# Substitutions in a minibinder against a Bacillus wiedmannii PhzF family protein

Target, a PhzF family phenazine biosynthesis protein: MKYLVIAVNSLSALMSVKRDAQLLQELCENLGVREVQIFTFDTYGEDFDFYTRNLCPREGMEDPACGMGNAAVGAYLAKNYYSKQKCIHLLAEQGMIVKMPCLIELFISKKEKDIELYIGGTGKKVVEGKFFI

Starting binder, 63 residues: SKTITITVFLPDDENMAKGDKPKEMTEADARRILRLFPIDSDPVITSRRLDDGTEYRITFEVN

Modelled complex:
């Protein structure tokens, strides 16, 4: 199950994205991904590492705290931005656009041939996963 | 004017064999991504190969 991961360089650009269900469905089908997770390092809060949005073509309302989408962002960041670190702790913001703000914690441990990733939130969801290479 | 950079990571299919061609994002797919944004300019698109997928960079100016 794959997520398309999109980074944008500004919070305003990220917040301007429209949920166009038909366009998202065409994009996801053509690329063979389930959903789109967008993030930016330009956060609302000073102490957060990134702000993120989940764009699912099948839902009428944006998910304020998508665990699997954040796992995809975390894996991407661990491999490509924090490549020298074995243990990574990231704080993400989500849900401002639907007025349900959430703090999402990511704990990432790199092993020899896989990545273990644990996701916790502000009392709503806990996602645990292992990514094997 | 401001420069907006969109970085798109398309992961490889699970179990892709060594030597298999990775899936590529088409220009049409790139323009679908741009249509999610309120953008009306011609973008510059580049890509680089990573160990587990392809990273595309789409750069354009607004205002």
């Amino acid at each position: 199950m794959k997520y398309l991961v999109i980074a944008v360089n500004s919070l305003s650009a990220l917040m301007s994205v429209k949920r166009d269900a038909q366009l998202l469905q065409e994009l996801c089908e053509n690329l063979g991904v389930r959903e789109v997770q967008i993030f930016t390092f330009d956060t609302y809060g000073e102490d957060f590492d990134f702000y993120t949005r989940n764009l699912c073509p099948r839902e009428g309302m944006e998910d304020p705290a998508c665990g699997m989408g954040n796992a995809a962002v975390g894996a991407y960041l661990a491999k490509n931005y924090y490549s020298k670190q074995k243990c990574i702790h990231l704080l993400a913001e989500q849900g401002m656009i639907v007025k349900m703000p959430c703090l999402i914690e990511l704990f990432i441990s790199k092993k020899e041939k896989d990545i273990e990733l644990y996701i916790g939130g502000t009392g709503k969801k806990v996602v645990e996963g292992k990514f094997f290479i | 004017s401001k420069t907006i950079t969109i970085t798109v990571f398309l992961p490889d299919d699970e179990n892709m064999a060594k030597g298999d061609k990775p899936k590529e994002m088409t220009e049409a797919d790139a323009r679908r991504i741009l249509r999610l944004f309120p953008i009306d300019s011609d973008p510059v698109i580049t890509s680089r190969r990573l160990d587990d997928g392809t990273e595309y960079r789409i750069t354009f100016e607004v205002n």

The site combined a target strand, Leu4 to Val8, with helices bearing Leu23, Leu27, Leu31 and Tyr76. The binder's first strand paired with the target strand, and its first helix lay against target Leu23 and Leu27. All structures and binding changes here were computed, not measured. Each trial altered the best design so far, called the template.

## 1. Glu14→Trp

Binder Glu14, in a loop, only grazed target Met1. Tryptophan was predicted to be tolerated, and the template stayed. The large ring found no lasting partner, although binder Pro11 gained contact with target Tyr3.

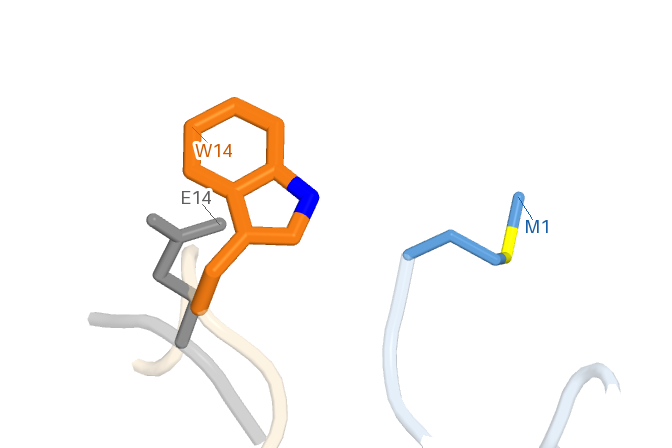
Glu14→Trp near target Met1, with the old side chain gray, the new one orange and target residues blue. Only one of the repeated predictions is pictured each time, with dashes for its possible hydrogen bonds; the text goes by what most predictions agree on, which may be fewer bonds.

## 2. Lys23→Asp

The binder's loop residue Lys23 rested against target Leu31. The charge reversal ranked about level and was not kept. Aspartate left Leu31 and formed a salt bridge with target Lys2, so one interaction may have offset the other.

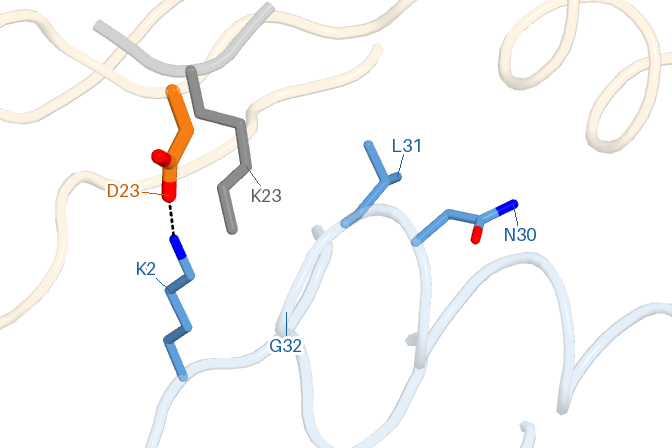
Lys23→Asp with target Lys2, Asn30 and Leu31.

## 3. Glu14→Lys

Binder Glu14, with its faint touch on target Met1, next became lysine. Predicted affinity hardly moved, leaving the template in place. Lysine reached target Phe132 and binder Pro11 again met target Tyr3, but these peripheral contacts apparently added little.

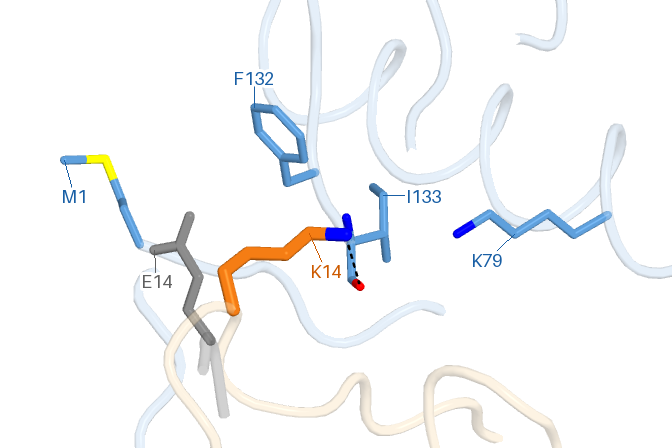
Glu14→Lys with target Met1, Lys79 and Phe132.

## 4. Thr5→Asp

Just before the binder's first strand, Thr5 lay against target Asn9 and hydrogen-bonded to it through the backbone. Aspartate was expected to enhance affinity, and this design became the template. The contacts were unchanged and did not explain the gain.

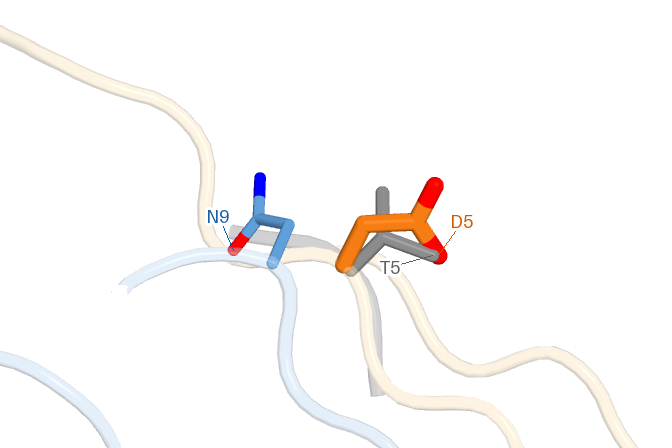
Thr5→Asp beside target Asn9.

## 5. Leu10→Ala

Leu10, on the binder's first strand, nestled against target Leu4 and Leu31. Alanine ranked far lower and was discarded. It scarcely reached Leu4 and lost Leu31. Binder Pro11 and Asp13 also lost their polar links to target Lys2, and binder Lys23 left Leu31, despite new packing nearby. Leucine probably anchored this region by filling the space between target strand and helix.

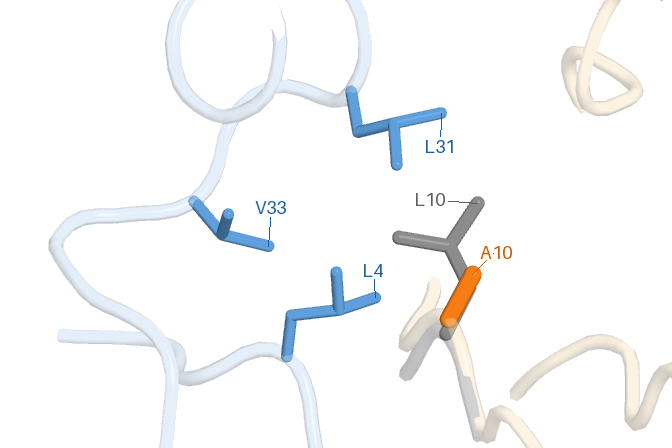
Leu10→Ala with target Leu4, Leu31 and Val33.

## 6. Glu55→Asp

From the binder's third strand, Glu55 hydrogen-bonded to target Tyr76. The shorter acid performed about equally in silico and was not adopted. Aspartate kept the bond and packed against the tyrosine, suggesting that either length could present a suitable carboxylate.

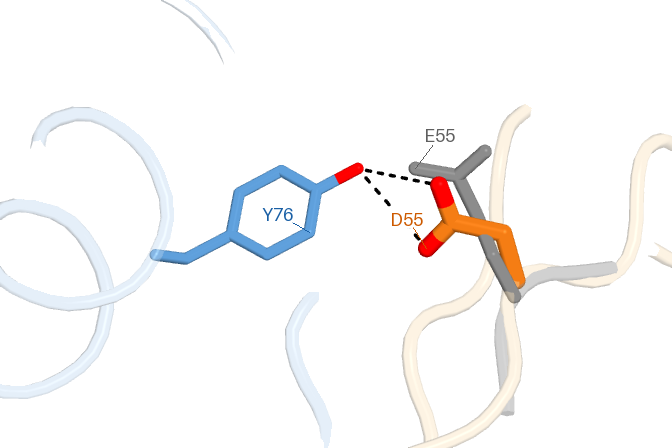
Glu55→Asp beside target Tyr76.

## 7. Phe37→Ile

Phe37, in the loop after the binder's first helix, contacted target Val8 and Val17. Isoleucine was expected to reduce affinity, so phenylalanine stayed. Only the Val17 contact survived, and binder Ile4 lost target Ala13. Though hydrophobic, the smaller branched side chain seemingly could not span the patch covered by the ring.

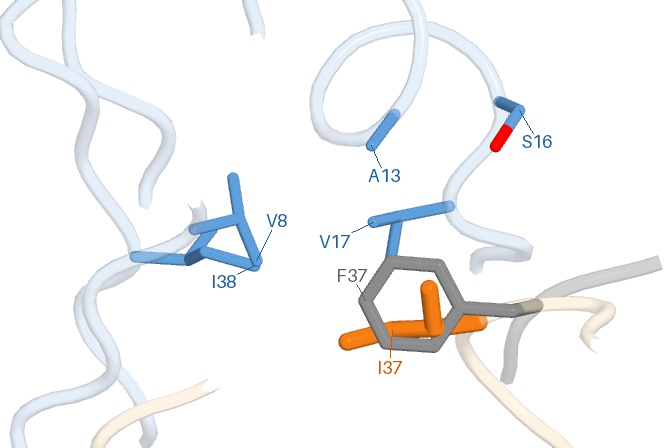
Phe37→Ile with target Val8, Ala13 and Val17.

## 8. Leu10→Asn

Binder Leu10, between target Leu4 and Leu31, was exchanged for a polar residue of similar size. The variant was expected to be a much weaker binder and was dropped. Asparagine touched Leu4 but not Leu31, and its amide was probably costly to bury among leucines. Together with alanine, it suggested a need for both bulk and hydrophobicity.

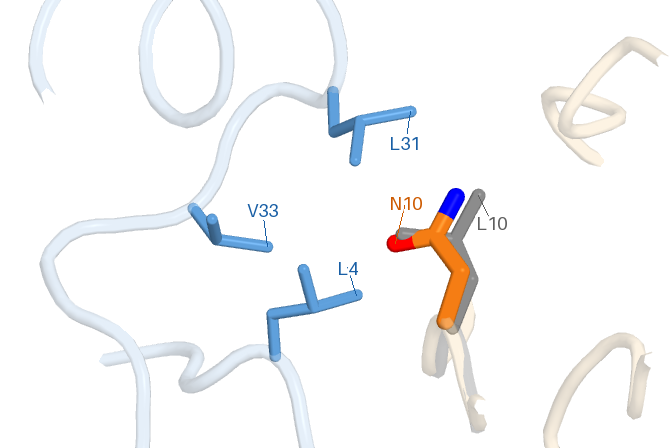
Leu10→Asn with target Leu4, Leu31 and Val33.

## 9. Lys23→Trp

In this template, binder Lys23 lay on target Leu31 and also hydrogen-bonded to the backbone of target Asn30. Tryptophan underperformed in silico and was set aside. It retained Leu31 but lost the bond. Since aspartate had been tolerated while forming a salt bridge, a polar interaction may have mattered more here than extra bulk.

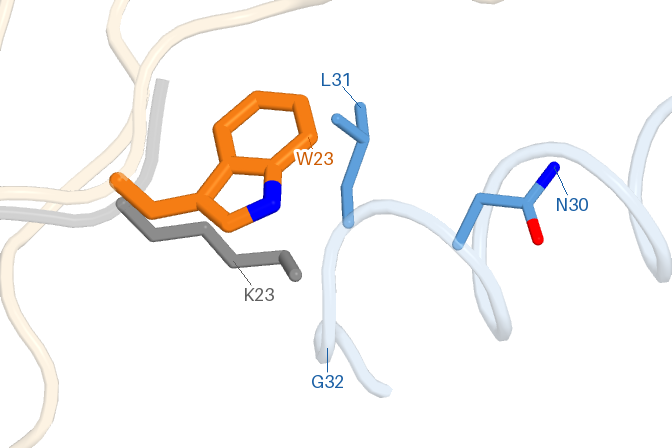
Lys23→Trp with target Asn30, Leu31 and Gly32.

## 10. Arg32→Lys

Arg32, on the binder's first helix, stretched across target Leu23, Glu26 and Leu27, forming a salt bridge with Glu26. Lysine was predicted to be neutral, and arginine remained. The packing persisted without the salt bridge, hinting that the charge pair contributed little.

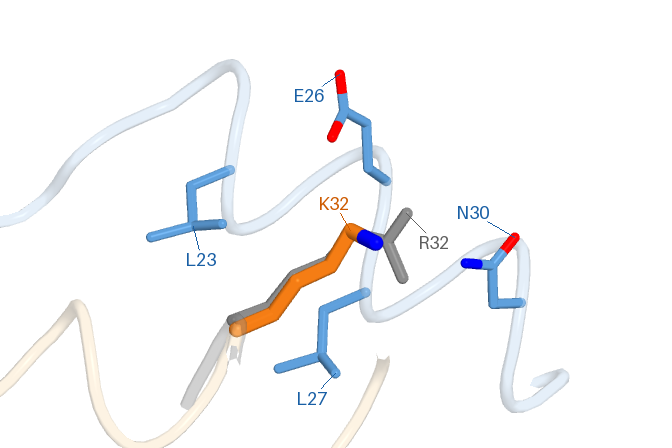
Arg32→Lys with target Leu23, Glu26 and Leu27.

## 11. Arg32→His

Histidine next replaced binder Arg32, which had its salt bridge to target Glu26 and packing on Leu23, Glu26 and Leu27. The design ranked alongside the template without displacing it. The ring covered the same residues with no salt bridge, and binder Ile6 gained contact with target Ile6. Covering this helix surface again seemed sufficient.

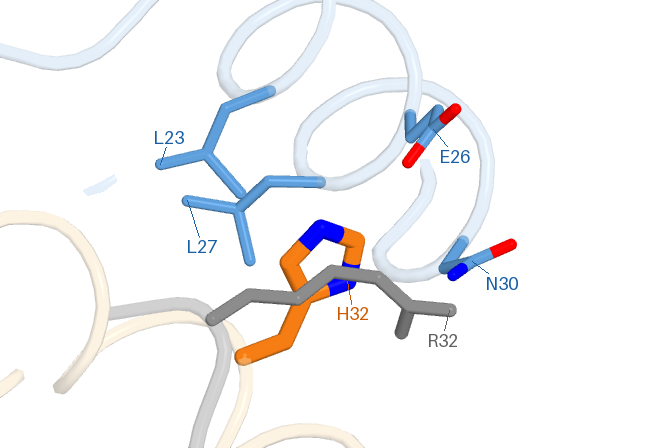
Arg32→His with target Leu23, Glu26 and Leu27.

## 12. Phe60→Tyr

Phe60, near the binder's C-terminus, had no persistent target contact. Tyrosine outperformed it in silico and joined Asp5 in the new template. It made no steady contact either, but the interface shifted. Binder Ile4 gained packing with target Val8, as did binder Glu55 with target Tyr76. Binder Pro38 moved from target Ser16 to Lys18, and binder Thr3 lost a backbone hydrogen bond to target Asn9. The benefit was presumably indirect, perhaps a change in how the binder sat.

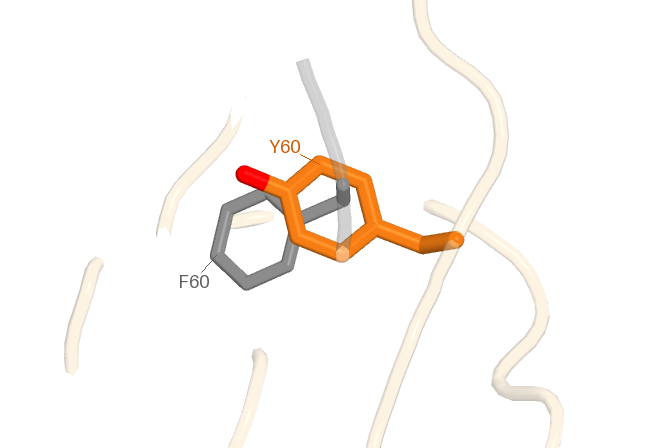
Phe60→Tyr, with no target residue near enough to draw.

## 13. Arg32→Ser

Binder Arg32 still covered target Leu23, Glu26 and Leu27 and paired with Glu26. Serine was predicted to be damaging and was rejected. It barely reached the leucines and lost Glu26, while binder Ile33 lost target Ile6. Because lysine and histidine had managed without the salt bridge, lost packing was the likelier cause.

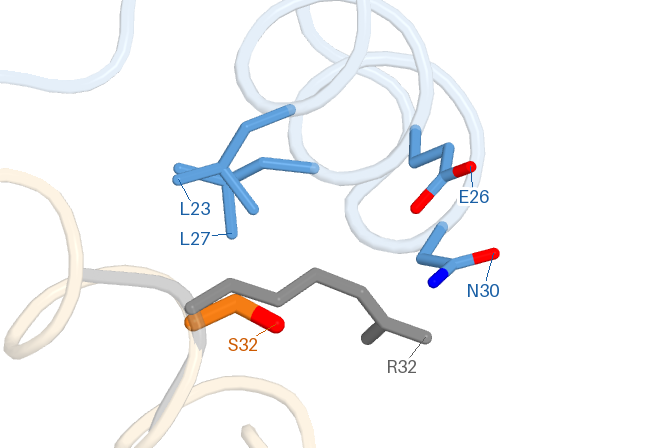
Arg32→Ser with target Leu23, Glu26 and Leu27.

## 14. Glu24→Asp

Binder Glu24, in a loop, only brushed target Leu31. Aspartate ranked lower, so the template held. It had no steady target contact, and binder Ile4, Pro11 and Ile33 lost packing with target Val8, Tyr3 and Ile6, respectively, though hydrogen bonds appeared elsewhere. The shorter side chain may have disturbed the loop, since its own lost contact seemed too faint to explain the result.

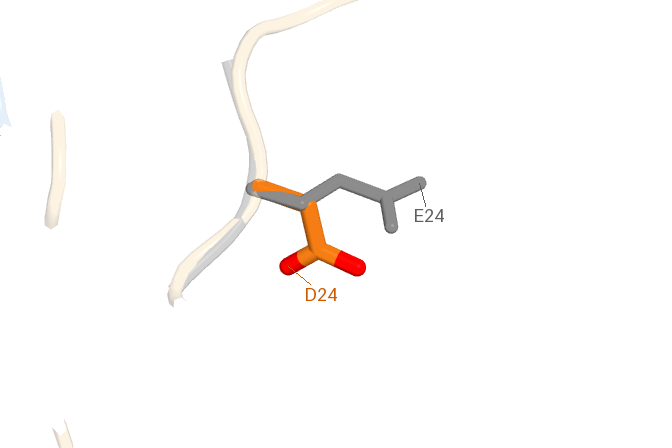
Glu24→Asp, with no target residue within drawing range.

## 15. Pro11→Ala

Pro11, on the binder's first strand, packed against target Lys2 and Tyr3, and its backbone hydrogen-bonded to Lys2. Alanine was expected to give a weaker binder and was not retained. It formed a backbone hydrogen bond with Tyr3 and touched target Ala72, but binder Asp13 lost its salt bridge to Lys2 and binder Lys23 left target Leu31. Proline's rigid ring may have kept the following loop in position.

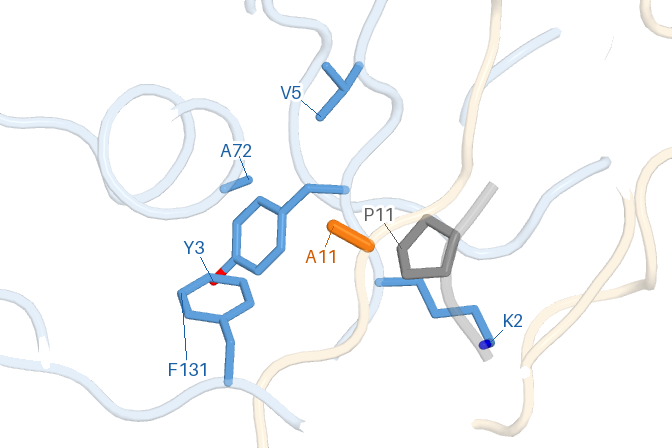
Pro11→Ala with target Lys2, Tyr3 and Ala72.

## 16. Val8→Tyr

Binder Val8 sat in the paired strand against target Leu4 and Ile6. Tyrosine was expected to reduce affinity sharply, and valine stayed. The ring touched the same residues, but binder Phe9 lost its backbone hydrogen bond to target Val5, and binder Leu10 lost target Leu4. The bulky side chain probably pried the strands apart, which new hydrogen bonds elsewhere did not offset.

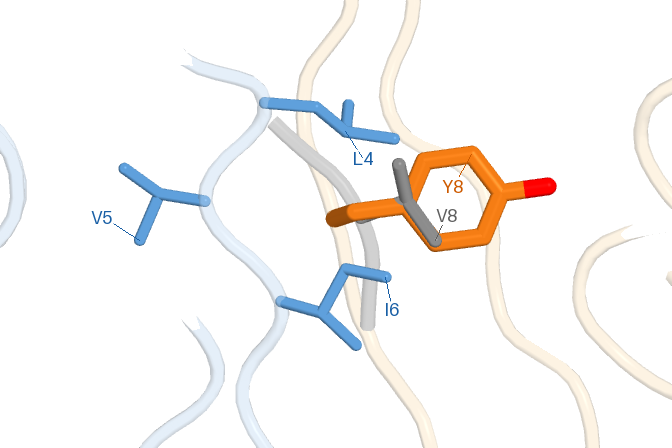
Val8→Tyr with target Leu4, Val5 and Ile6.

## 17. Asp12→Trp

The binder's loop residue Asp12 made only glancing contact with target Lys2. Tryptophan ranked lower and was not carried forward. It came no more firmly into contact with Lys2, and binder Ile4, Pro11 and Pro38 lost packing with target Val8, Tyr3 and Lys18, respectively. Aspartate may have better suited the loop's shape or the nearby positive charge.

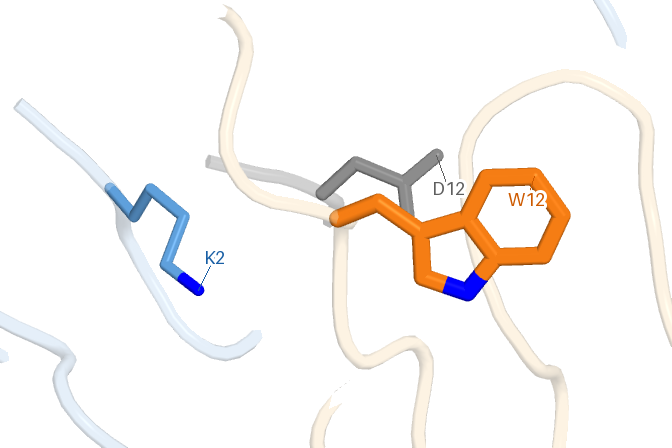
Asp12→Trp near target Lys2.

## 18. Arg31→Lys

Arg31, on the binder's first helix, had no stable contact with the target. Lysine was predicted to be tolerated, and the template was unchanged. It too stayed clear of the target, as might be expected of a conservative exchange outside the interface.

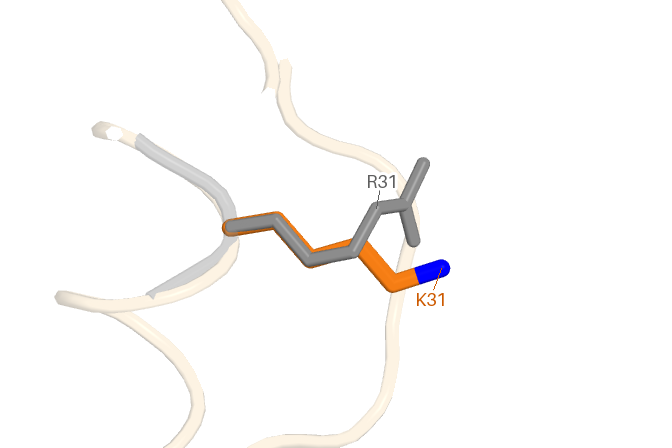
Arg31→Lys, with no target residue close enough to show.

## What the predictions favor

The best design, Thr5→Asp + Phe60→Tyr, ranked higher than the start and had a confidently predicted interface.

Its sequence: SKTIDITVFLPDDENMAKGDKPKEMTEADARRILRLFPIDSDPVITSRRLDDGTEYRITYEVN

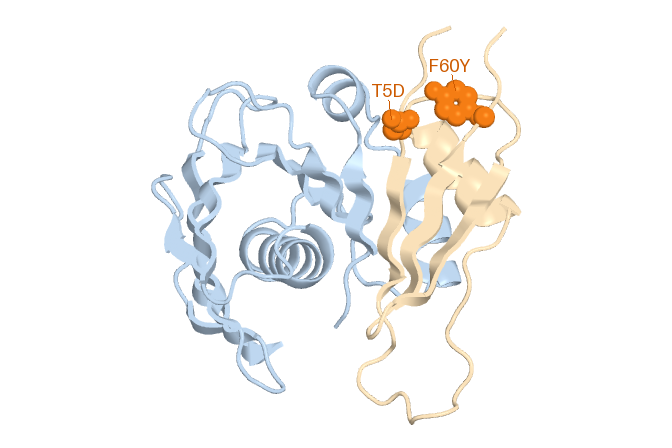
The final complex, with the target pale blue, the binder pale orange, and the side chains of binder Asp5 and Tyr60 as orange spheres.

Above all, the predictions favor intact strand pairing, with binder Thr7 and Phe9 hydrogen-bonded to the backbones of target Ala7 and Val5. Along that strand, binder position 8 suits a compact hydrophobic side chain against target Leu4 and Ile6, position 10 a leucine bridging target Leu4 and Leu31, and position 11 a proline beside target Lys2.

Elsewhere, the models prefer phenylalanine at binder position 37, over target Val8 and Val17, and enough side chain at 32 to cover target Leu23 and Leu27, with or without a salt bridge. Position 23 appears to want a polar partner, and either acid serves at 55 against target Tyr76. Asp5 and Tyr60 are favored for less evident reasons.

The predictions argue most strongly against crowding binder position 8 and against shrinking position 10 or making it polar. They also disfavor tryptophan at 12 or 23 and aspartate at 24. Positions 14 and 31 accepted the substitutions tried, but light contact with the target did not always mean that a residue was free to change.